Substitutions in an antibody Fv against a bacterial thioredoxin domain-containing protein

The target is a bacterial thioredoxin domain-containing protein, with this sequence: MNPVHTESNSMHLRNKFSLMLFYRDDNRESQAMRIVINEAVQQFELQKIISIEEVEFDRENELCLRYKIYGFPTLLVFVNQELVEKYYGQIQKNDIEKILHELIHN

The starting Fv, numbered sequentially along each chain: VH: EVQLVESGAEVKKPGSSVKVSCMASGGDFDNRIFSWVRQAPGQGLEWMGGIGIASGKTNYAQKFQGRVTITADASTSTVYMELSSLRSEDTAVYYCARSGIILTDGGLSLVPDVWGQGTTVTVSS VL: QSALTQPASLSGSPGQSITISCSGSSSDVVAGQSISWYQQHPGKAPKLIIYDDSKRASGVSDRLSGSKSGTTASLTISGLQAEDEADYYCSSALNSKSYVFGGGTKLTVL

Predicted structure:
């Protein structure tokens, strides 16, 4: 079991923004999305305000059950620990960067 | 309101080093990129290098590679630029700047949008 | 030598329009990058006036406008006034986290 959502660790108020990516290692689209998200956060120095949680998709995974995740990749966007957006399937670098911009300017 | 306050003017001898500080207040420090830009008397702006605070990674202009070192201290919200082996042509005003993160048609981009008051460094020979 | 080329000086009369050019040495420096413009009055730090080619920074007069075509970016100042007398610099990112400035244009209002 991956301890992939450590914001449940009671310190969520310090991570104003969170991205949760449901992925599979054997899925090309999932891997492309993981790379783009992590590279963008690093490129723009956002590591300390945006948390990235990577959750391996499994129908028995408790986070998949909680958020009703039926496929991969799936991206969830949280603001102040509240789910505000859900994106099904691969989204492109442009869309990811727009999401990041919206987060840091709201 | 974000403000960048730089250290005071310096007079240096050729061959020595200078270290200029830039303290940020009133805004985000930890998730920003800072640059140093200099301007010799009567000349234009010249980007020297920059630092990403979250990663600690630096980038330097080729002209200054090997002579410039940029560091940061997050506990004091301060960025430093050290220039070694000073020559008379290093006489200039040295500015620090913080980059804003903007959305362009091509995605996210960076633009230096907040500037310090400048630090005059005079290298007398 | 900067990768961005500007005329060293320009002059204009009050009320006129003037355009400052910024040309890249290669298409990737201007055409593929967001261009910013800075105004610098004597003894002052540079001030961002235009970003993303044509967007005015907060508080900047609508007499100042930016545009880009091909490998050339332009700053136009209409209704020229005495306070427009300053040095002007274009700027571009060369790659992630590095920047270049044009050589600067000294604008004189006669």
């Amino acid at each position: 079991m991956n301890p992939v959502h450590t914001e449940s660790n009671s310190m969520h108020l310090r991570n104003k923004f969170s991205l949760m990516l449901f992925y599979r290692d054997d899925n090309r689209e999932s891997q492309a999305m993981r790379i783009v998200i992590n590279e963008a956060v690093q490129q723009f120095e956002l590591q300390k305000i945006i948390s990235i949680e990577e959750v391996e998709f499994d129908r028995e995974n408790e986070l998949c059950l909680r958020y009703k995740i039926y496929g991969f990749p799936t991206l969830l966007v949280f603001v102040n620990q509240e789910l505000v957006e859900k994106y099904y399937g691969q989204i492109q670098k442009n869309d990811i960067e727009k999401i990041l911009h919206e987060l840091i300017h709201n | 309101e974000v403000q960048l306050v730089e250290s005071g003017a310096e007079v240096k001898k050729p061959g020595s080093s200078v270290k200029v500080s830039c303290m940020a207040s009133g805004g985000d420090f930890d998730n920003r990129i800072f640059s140093w830009v200099r301007q010799a008397p009567g000349q234009g702006l010249e980007w020297m290098g920059g630092i990403g605070i979250a990663s600690g990674k630096t980038n330097y202009a080729q002209k200054f590679q090997g002579r410039v070192t940029i560091t940061a201290d997050a506990s004091t919200s301060t960025v430093y630029m050290e220039l070694s082996s000073l020559r008379s042509e290093d006489t200039a005003v040295y500015y620090c700047a913080r980059s804003g993160i903007i959305l362009t048609d091509g995605g996210l981009s960076l633009v230096p949008d907040v500037w310090g008051q400048g630090t005059t460094v005079t290298v007398s020979s | 030598q900067s990768a961005l080329t500007q005329p060293a000086s320009l002059s204009g009369s009050p009320g006129q329009s003037i355009t400052i050019s910024c040309s890249g040495s290669s298409s990737d420096v201007v055409a593929g990058q967001s261009i910013s413009w800075y105004q610098q009055h004597p003894g002052k730090a540079p001030k961002l006036i235009i970003y993303d080619d044509s967007k005015r920074a907060s508080g900047v007069s609508d007499r100042l406008s930016g545009s880009k075509s091909g490998t050339t970016a332009s700053l136009t100042i209409s209704g020229l006034q005495a306070e427009d007398e300053a040095d002007y610099y274009c700027s571009s990112a060369l790659n992630s986290k590095s920047y270049v400035f044009g050589g600067g244009t000294k604008l004189t209002v006669l």

All structures and effects described here come from modelling, and none has been measured in an experiment.

With heavy Ser55→Arg/Gly107→Thr, computed binding goes down sharply. Heavy Ser55, in CDR-H2, hydrogen-bonds to target Glu45 through both backbone and side chain, while heavy Gly107, in CDR-H3, only grazes target Asn94 and Glu97. The variant cannot be placed reliably on the target. Arginine might seem a natural partner for glutamate, but it may be too long to replace a serine's short-range hydrogen bond. Threonine could also restrict the loop, so neither substitution can be blamed alone.

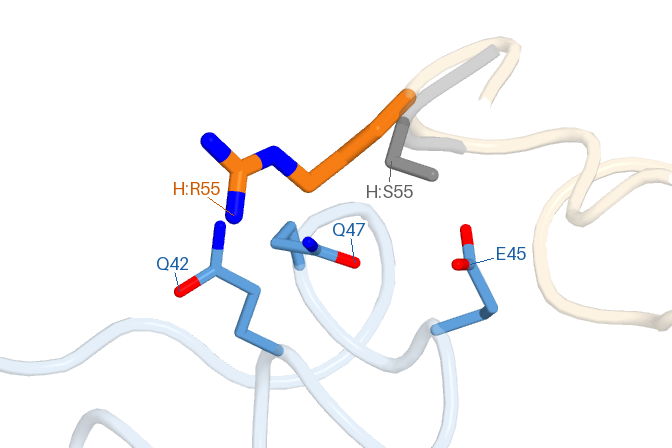
Heavy Ser55→Arg overlaid on the parent's pose near target Gln42, Glu45 and Gln47, with the old side chain gray, the new one orange and target residues blue. In every panel, a dashed line is a polar contact in that particular model; only those that persist from model to model count as bonds in the text.

Heavy Arg32→Lys is predicted to be beneficial. This CDR-H1 position makes only marginal contact with target Glu45, before and after. What changes is nearby, where heavy Asp30 now packs against target Lys48. Lysine keeps the positive charge with a slimmer tip, which may let the loop settle a little differently. This variant becomes the parent, the design on which further substitutions are made.

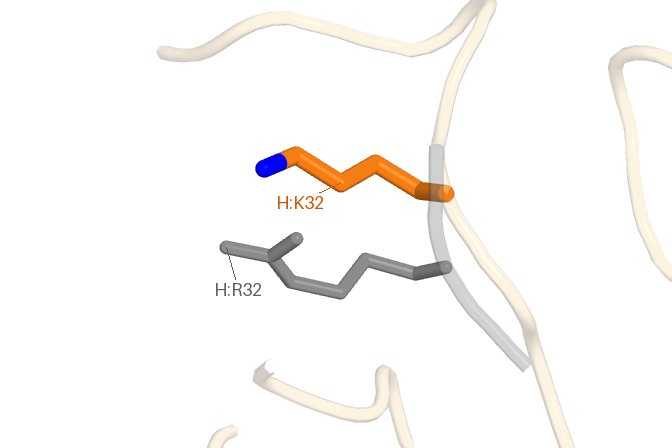
Heavy Arg32→Lys, with no target residue near enough to draw.

Light Val29→Ser is predicted to be neutral. Neither side chain at this CDR-L1 position has a consistent contact with the target, which probably explains why trading a hydrophobic group for a polar one matters so little. The parent keeps valine.

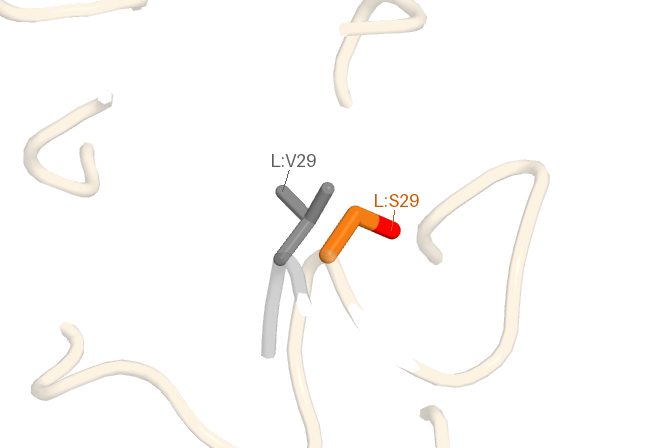
Light Val29→Ser, with no target residue in the close-up.

Heavy Ile102→Asn ranks far lower than the parent. The isoleucine only brushes target His101, yet the variant has no dependable binding pose, so lost contact is a poor explanation. Its CDR-H3 neighbours, heavy Ile101 and Leu103, both pack against a target helix, and a hydrophobic, beta-branched residue between them may help hold them in position.

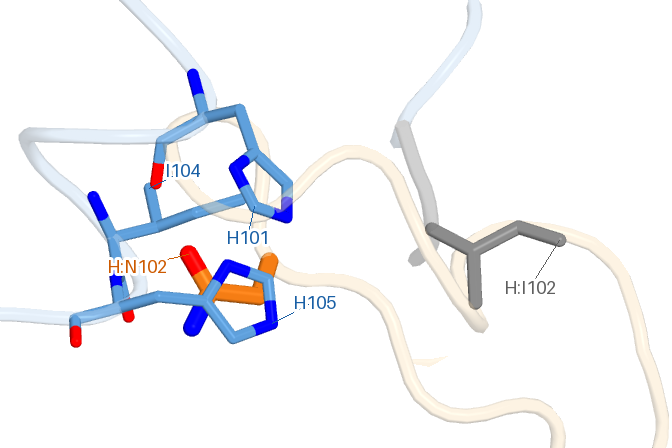
Heavy Ile102→Asn overlaid on the parent's pose beside target His101, Ile104 and His105.

Predicted affinity decreases steeply with heavy Lys32→Val. The lysine has just a glancing contact with target Glu45, and with valine the model finds no convincing complex. Since both arginine and lysine support a pose, this position may need length or positive charge, although the contacts do not show why.

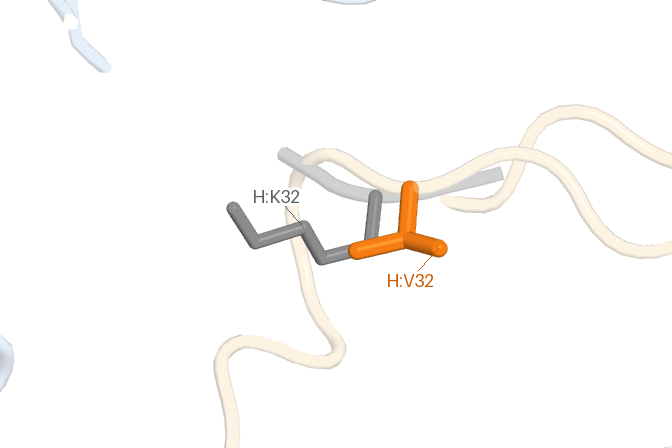
Heavy Lys32→Val, with no target residue close enough to appear.

For heavy Leu110→Arg, computed binding drops a long way. The leucine, in CDR-H3, packs against target Phe44. Arginine instead hydrogen-bonds to that residue's backbone, and heavy Ile101 loses the packing it has against Phe44 in the parent. A long, charged side chain seems to disturb this hydrophobic cluster, at a cost that one hydrogen bond does not repay.

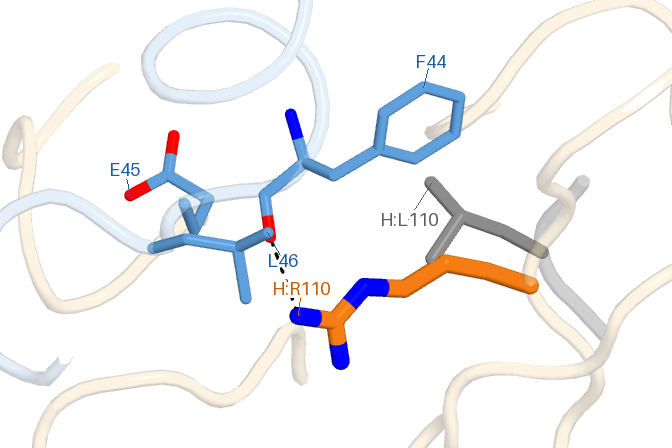
Heavy Leu110→Arg beside target Phe44, Glu45 and Leu46.

Heavy Lys57→Asn/Asp105→Pro ranks higher than the parent. The contacts do not account for this: heavy position 57, in CDR-H2, has no stable target contact with either residue, and heavy position 105, in CDR-H3, just skims target Asn94 in both designs. Proline could stiffen the loop in a useful shape, or removing either charge could help, but the two effects cannot be separated. Both substitutions join Lys32 in the new parent.

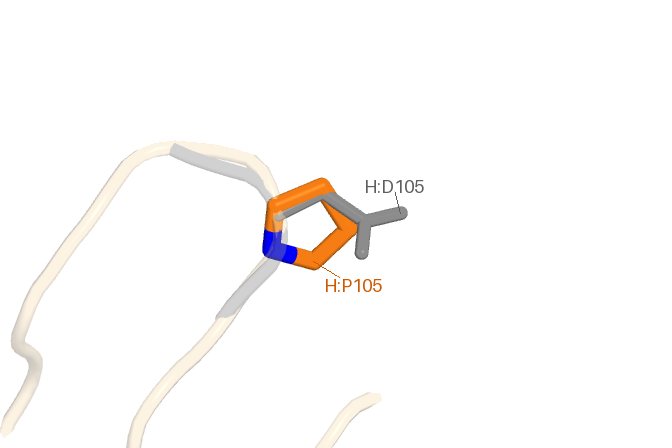
Heavy Asp105→Pro, with no target residue within drawing range.

Heavy Ile53→Val is predicted to be strongly deleterious. The isoleucine hardly reaches target Glu45, and valine is just one carbon smaller, yet no reliable pose remains. Direct contacts say little here. Possibly the isoleucine braces CDR-H2 so that the adjacent heavy Ala54 and Ser55 can hydrogen-bond to Glu45.

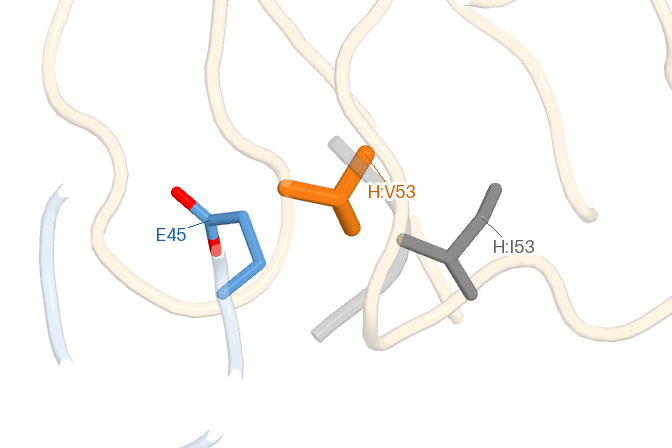
Heavy Ile53→Val near target Glu45.

With heavy Ser55→Arg/Ile102→Pro, predicted affinity decreases greatly. The model cannot settle on a complex, leaving no evidence of a replacement for the serine's hydrogen bonds to target Glu45 or the isoleucine's light touch on target His101. Proline also removes a backbone NH and could reshape CDR-H3. Both variants containing Arg55 fare badly, but each carries a second substitution, so the case against arginine is circumstantial.

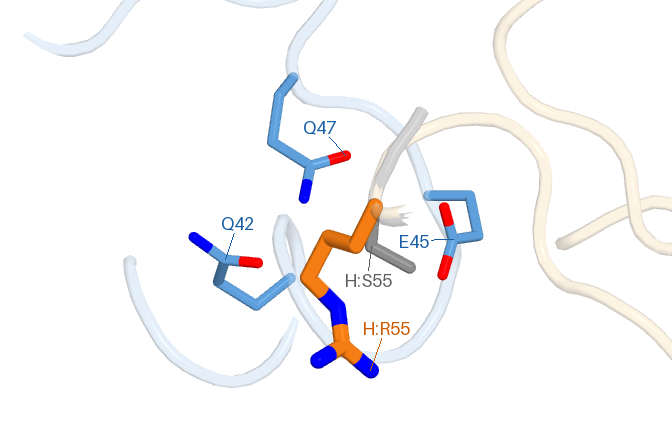
Heavy Ser55→Arg superimposed on the parent's pose, with target Gln42, Glu45 and Gln47.

Heavy Asn31→Phe sends computed binding far down. The asparagine, in CDR-H1, packs against Ile49 in a target loop, and the phenylalanine variant has no trustworthy pose. An aromatic ring next to isoleucine sounds attractive, but this loop also carries polar Glu45, Gln47 and Lys48, and the site may be too tight or too polar for it.

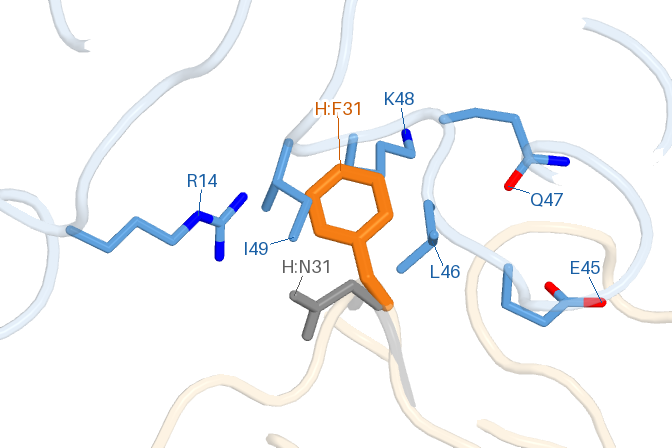
Heavy Asn31→Phe overlaid on the parent's pose among target Arg14 and the stretch from Glu45 to Ile49.

Heavy Ile53→Val/Leu108→Glu ranks far below the parent. Beside the faint contact of heavy Ile53 with target Glu45, this alters a central CDR-H3 residue: heavy Leu108 packs against target Phe44, Glu97 and His101, and its backbone hydrogen-bonds to Glu97. No credible pose emerges. A carboxylate between an aromatic ring and another glutamate is likely unfavorable, but Val53 alone already causes a large drop, so the cost of Glu108 is unknown.

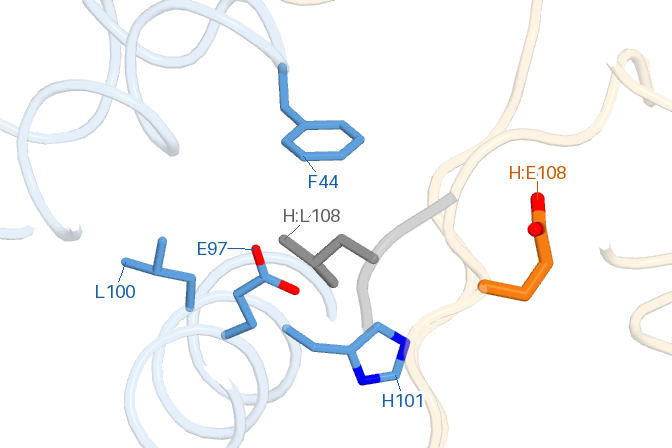
Heavy Leu108→Glu laid over the parent's pose, with target Phe44, Glu97, Leu100 and His101.

Heavy Asn31→Thr/Ala54→Thr is predicted to be highly deleterious. Where heavy Asn31 packs against target Ile49, threonine makes only fleeting contacts with Glu45, Lys48 and Ile49. Heavy Thr54 keeps the backbone hydrogen bond to target Glu45 but packs against Gln47 instead of Glu45. Meanwhile, heavy Asp30 switches its salt bridge from target Arg14 to Lys48. The fit around this target loop appears to loosen, though either branched side chain could be responsible.

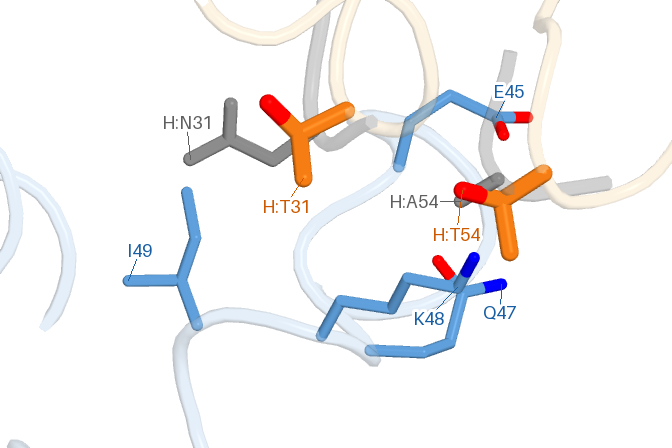
Heavy Asn31→Thr/Ala54→Thr with target Glu45, Gln47, Lys48 and Ile49.

Heavy Leu108→Pro causes a large decrease in predicted affinity. The leucine packs against target Phe44, Glu97 and His101 and makes a backbone hydrogen bond to Glu97, whereas the proline variant cannot be docked with any certainty. Proline has less reach, cannot donate a backbone hydrogen bond and constrains the loop, so it plausibly harms both packing and backbone geometry.

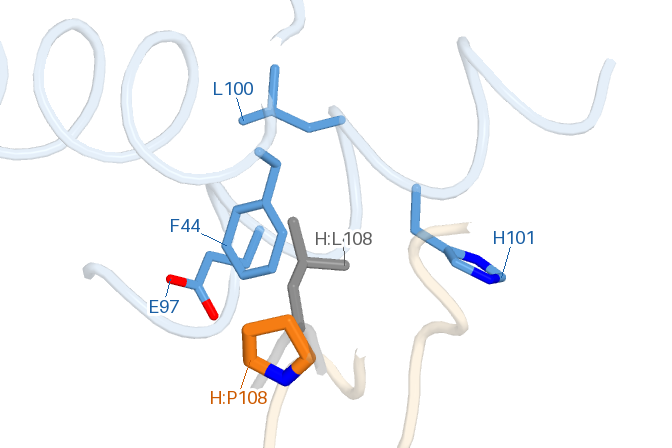
Heavy Leu108→Pro superimposed on the parent's pose next to target Phe44, Glu97, Leu100 and His101.

Computed binding falls heavily with heavy Leu103→Ile/Gly107→Asp. In the parent, heavy Leu103 rests against target Lys98 and His101, and heavy Gly107 lies at the edge of contact with target Glu97. The variant's placement is unresolved. Isoleucine branches closer to the backbone and may fit the helix less well, while aspartate could be repelled by Glu97 or strain a turn that needs glycine. Either could explain the loss.

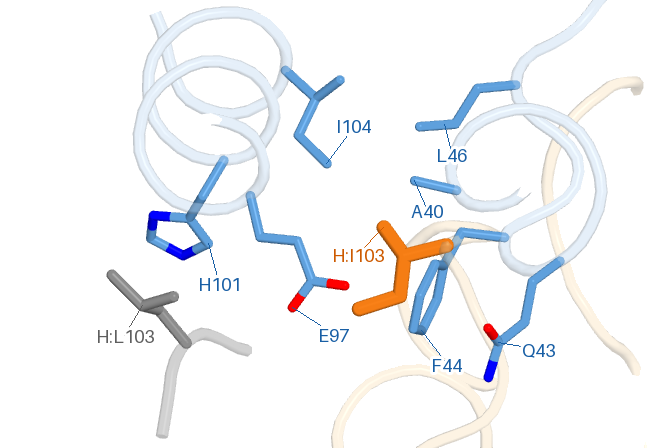
Heavy Leu103→Ile overlaid on the parent's pose, with target residues including Phe44, Glu97, His101 and Ile104.

With heavy Leu110→Thr, computed binding goes up. Threonine still packs against target Phe44. In addition, light Ser96 now packs against Phe44 and hydrogen-bonds to the backbone of target Gln43, and heavy Ala54 gains packing against target Lys48, although heavy Asp30 loses its salt bridge to target Arg14. The smaller, uncharged side chain may let CDR-L3 approach more closely, which would also fit the poor result with arginine. Thr110 is carried into the new parent.

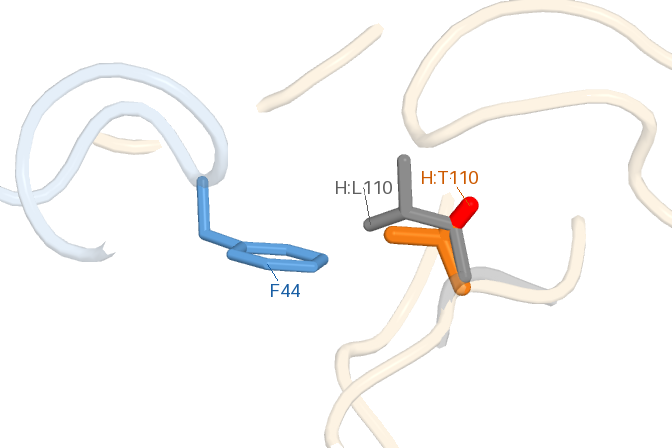
Heavy Leu110→Thr against target Phe44.

Heavy Gly56→Arg ranks about level with the parent. The glycine, in CDR-H2, has no lasting target contact, and arginine only grazes target Glu45 without forming a salt bridge. There seems to be room for the side chain but little for it to do, and it is not kept.

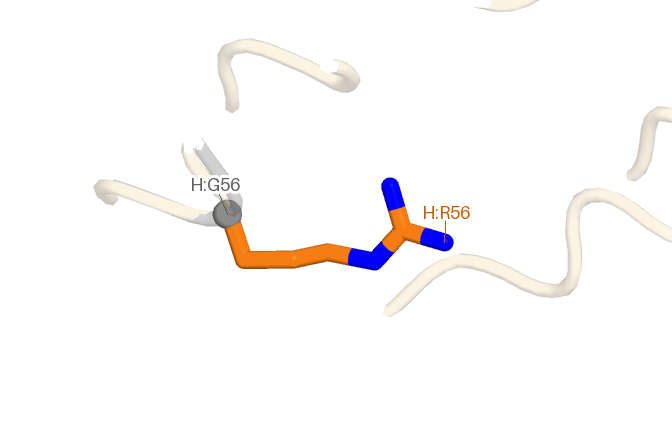
Heavy Gly56→Arg, with no target residue near enough to show.

The best design overall carries heavy Arg32→Lys/Lys57→Asn/Asp105→Pro/Leu110→Thr. It ranks far higher than the starting Fv, and its interface is predicted with confidence.

Its sequence: VH: EVQLVESGAEVKKPGSSVKVSCMASGGDFDNKIFSWVRQAPGQGLEWMGGIGIASGNTNYAQKFQGRVTITADASTSTVYMELSSLRSEDTAVYYCARSGIILTPGGLSTVPDVWGQGTTVTVSS VL: QSALTQPASLSGSPGQSITISCSGSSSDVVAGQSISWYQQHPGKAPKLIIYDDSKRASGVSDRLSGSKSGTTASLTISGLQAEDEADYYCSSALNSKSYVFGGGTKLTVL

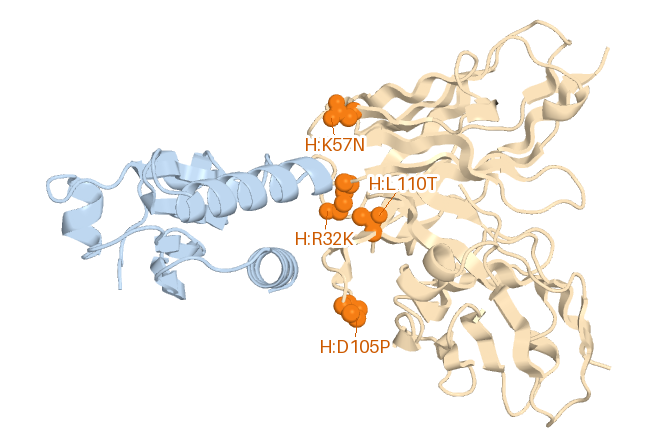
The final complex, with the target pale blue, the binder pale orange and the side chains that differ from the start as orange spheres.

The predictions favor a binder that covers two neighbouring features of this target. One is the helical surface around Phe44, Glu97, Lys98, Leu100, His101 and Ile104. It suits aliphatic side chains at heavy Ile101, Leu103 and Leu108, reinforced by backbone hydrogen bonds from heavy Ile101 to target His105 and from heavy Leu108 to target Glu97. A compact threonine is favored at heavy 110, with light Ser96 nearby against target Gln43 and Phe44.

The other is the target loop from Glu45 to Ile49. Glu45 takes hydrogen bonds from small residues, heavy Ala54 and Ser55, packing from heavy Ile33 and a salt bridge from light Lys97. Heavy Asp30 and Asn31 cover target Lys48 and Ile49. Behind these contacts, the predictions favor lysine at heavy 32, isoleucine at heavy 53 and 102, and the heavy Asn57/Pro105 pair, although none makes a substantial contact.

They disfavor phenylalanine at heavy 31, valine at heavy 32 or 53, asparagine at heavy 102, proline at heavy 108 and arginine at heavy 110. Replacing heavy Ala54, Ser55, Leu103 or Gly107 also looks risky, though that evidence comes only from paired substitutions.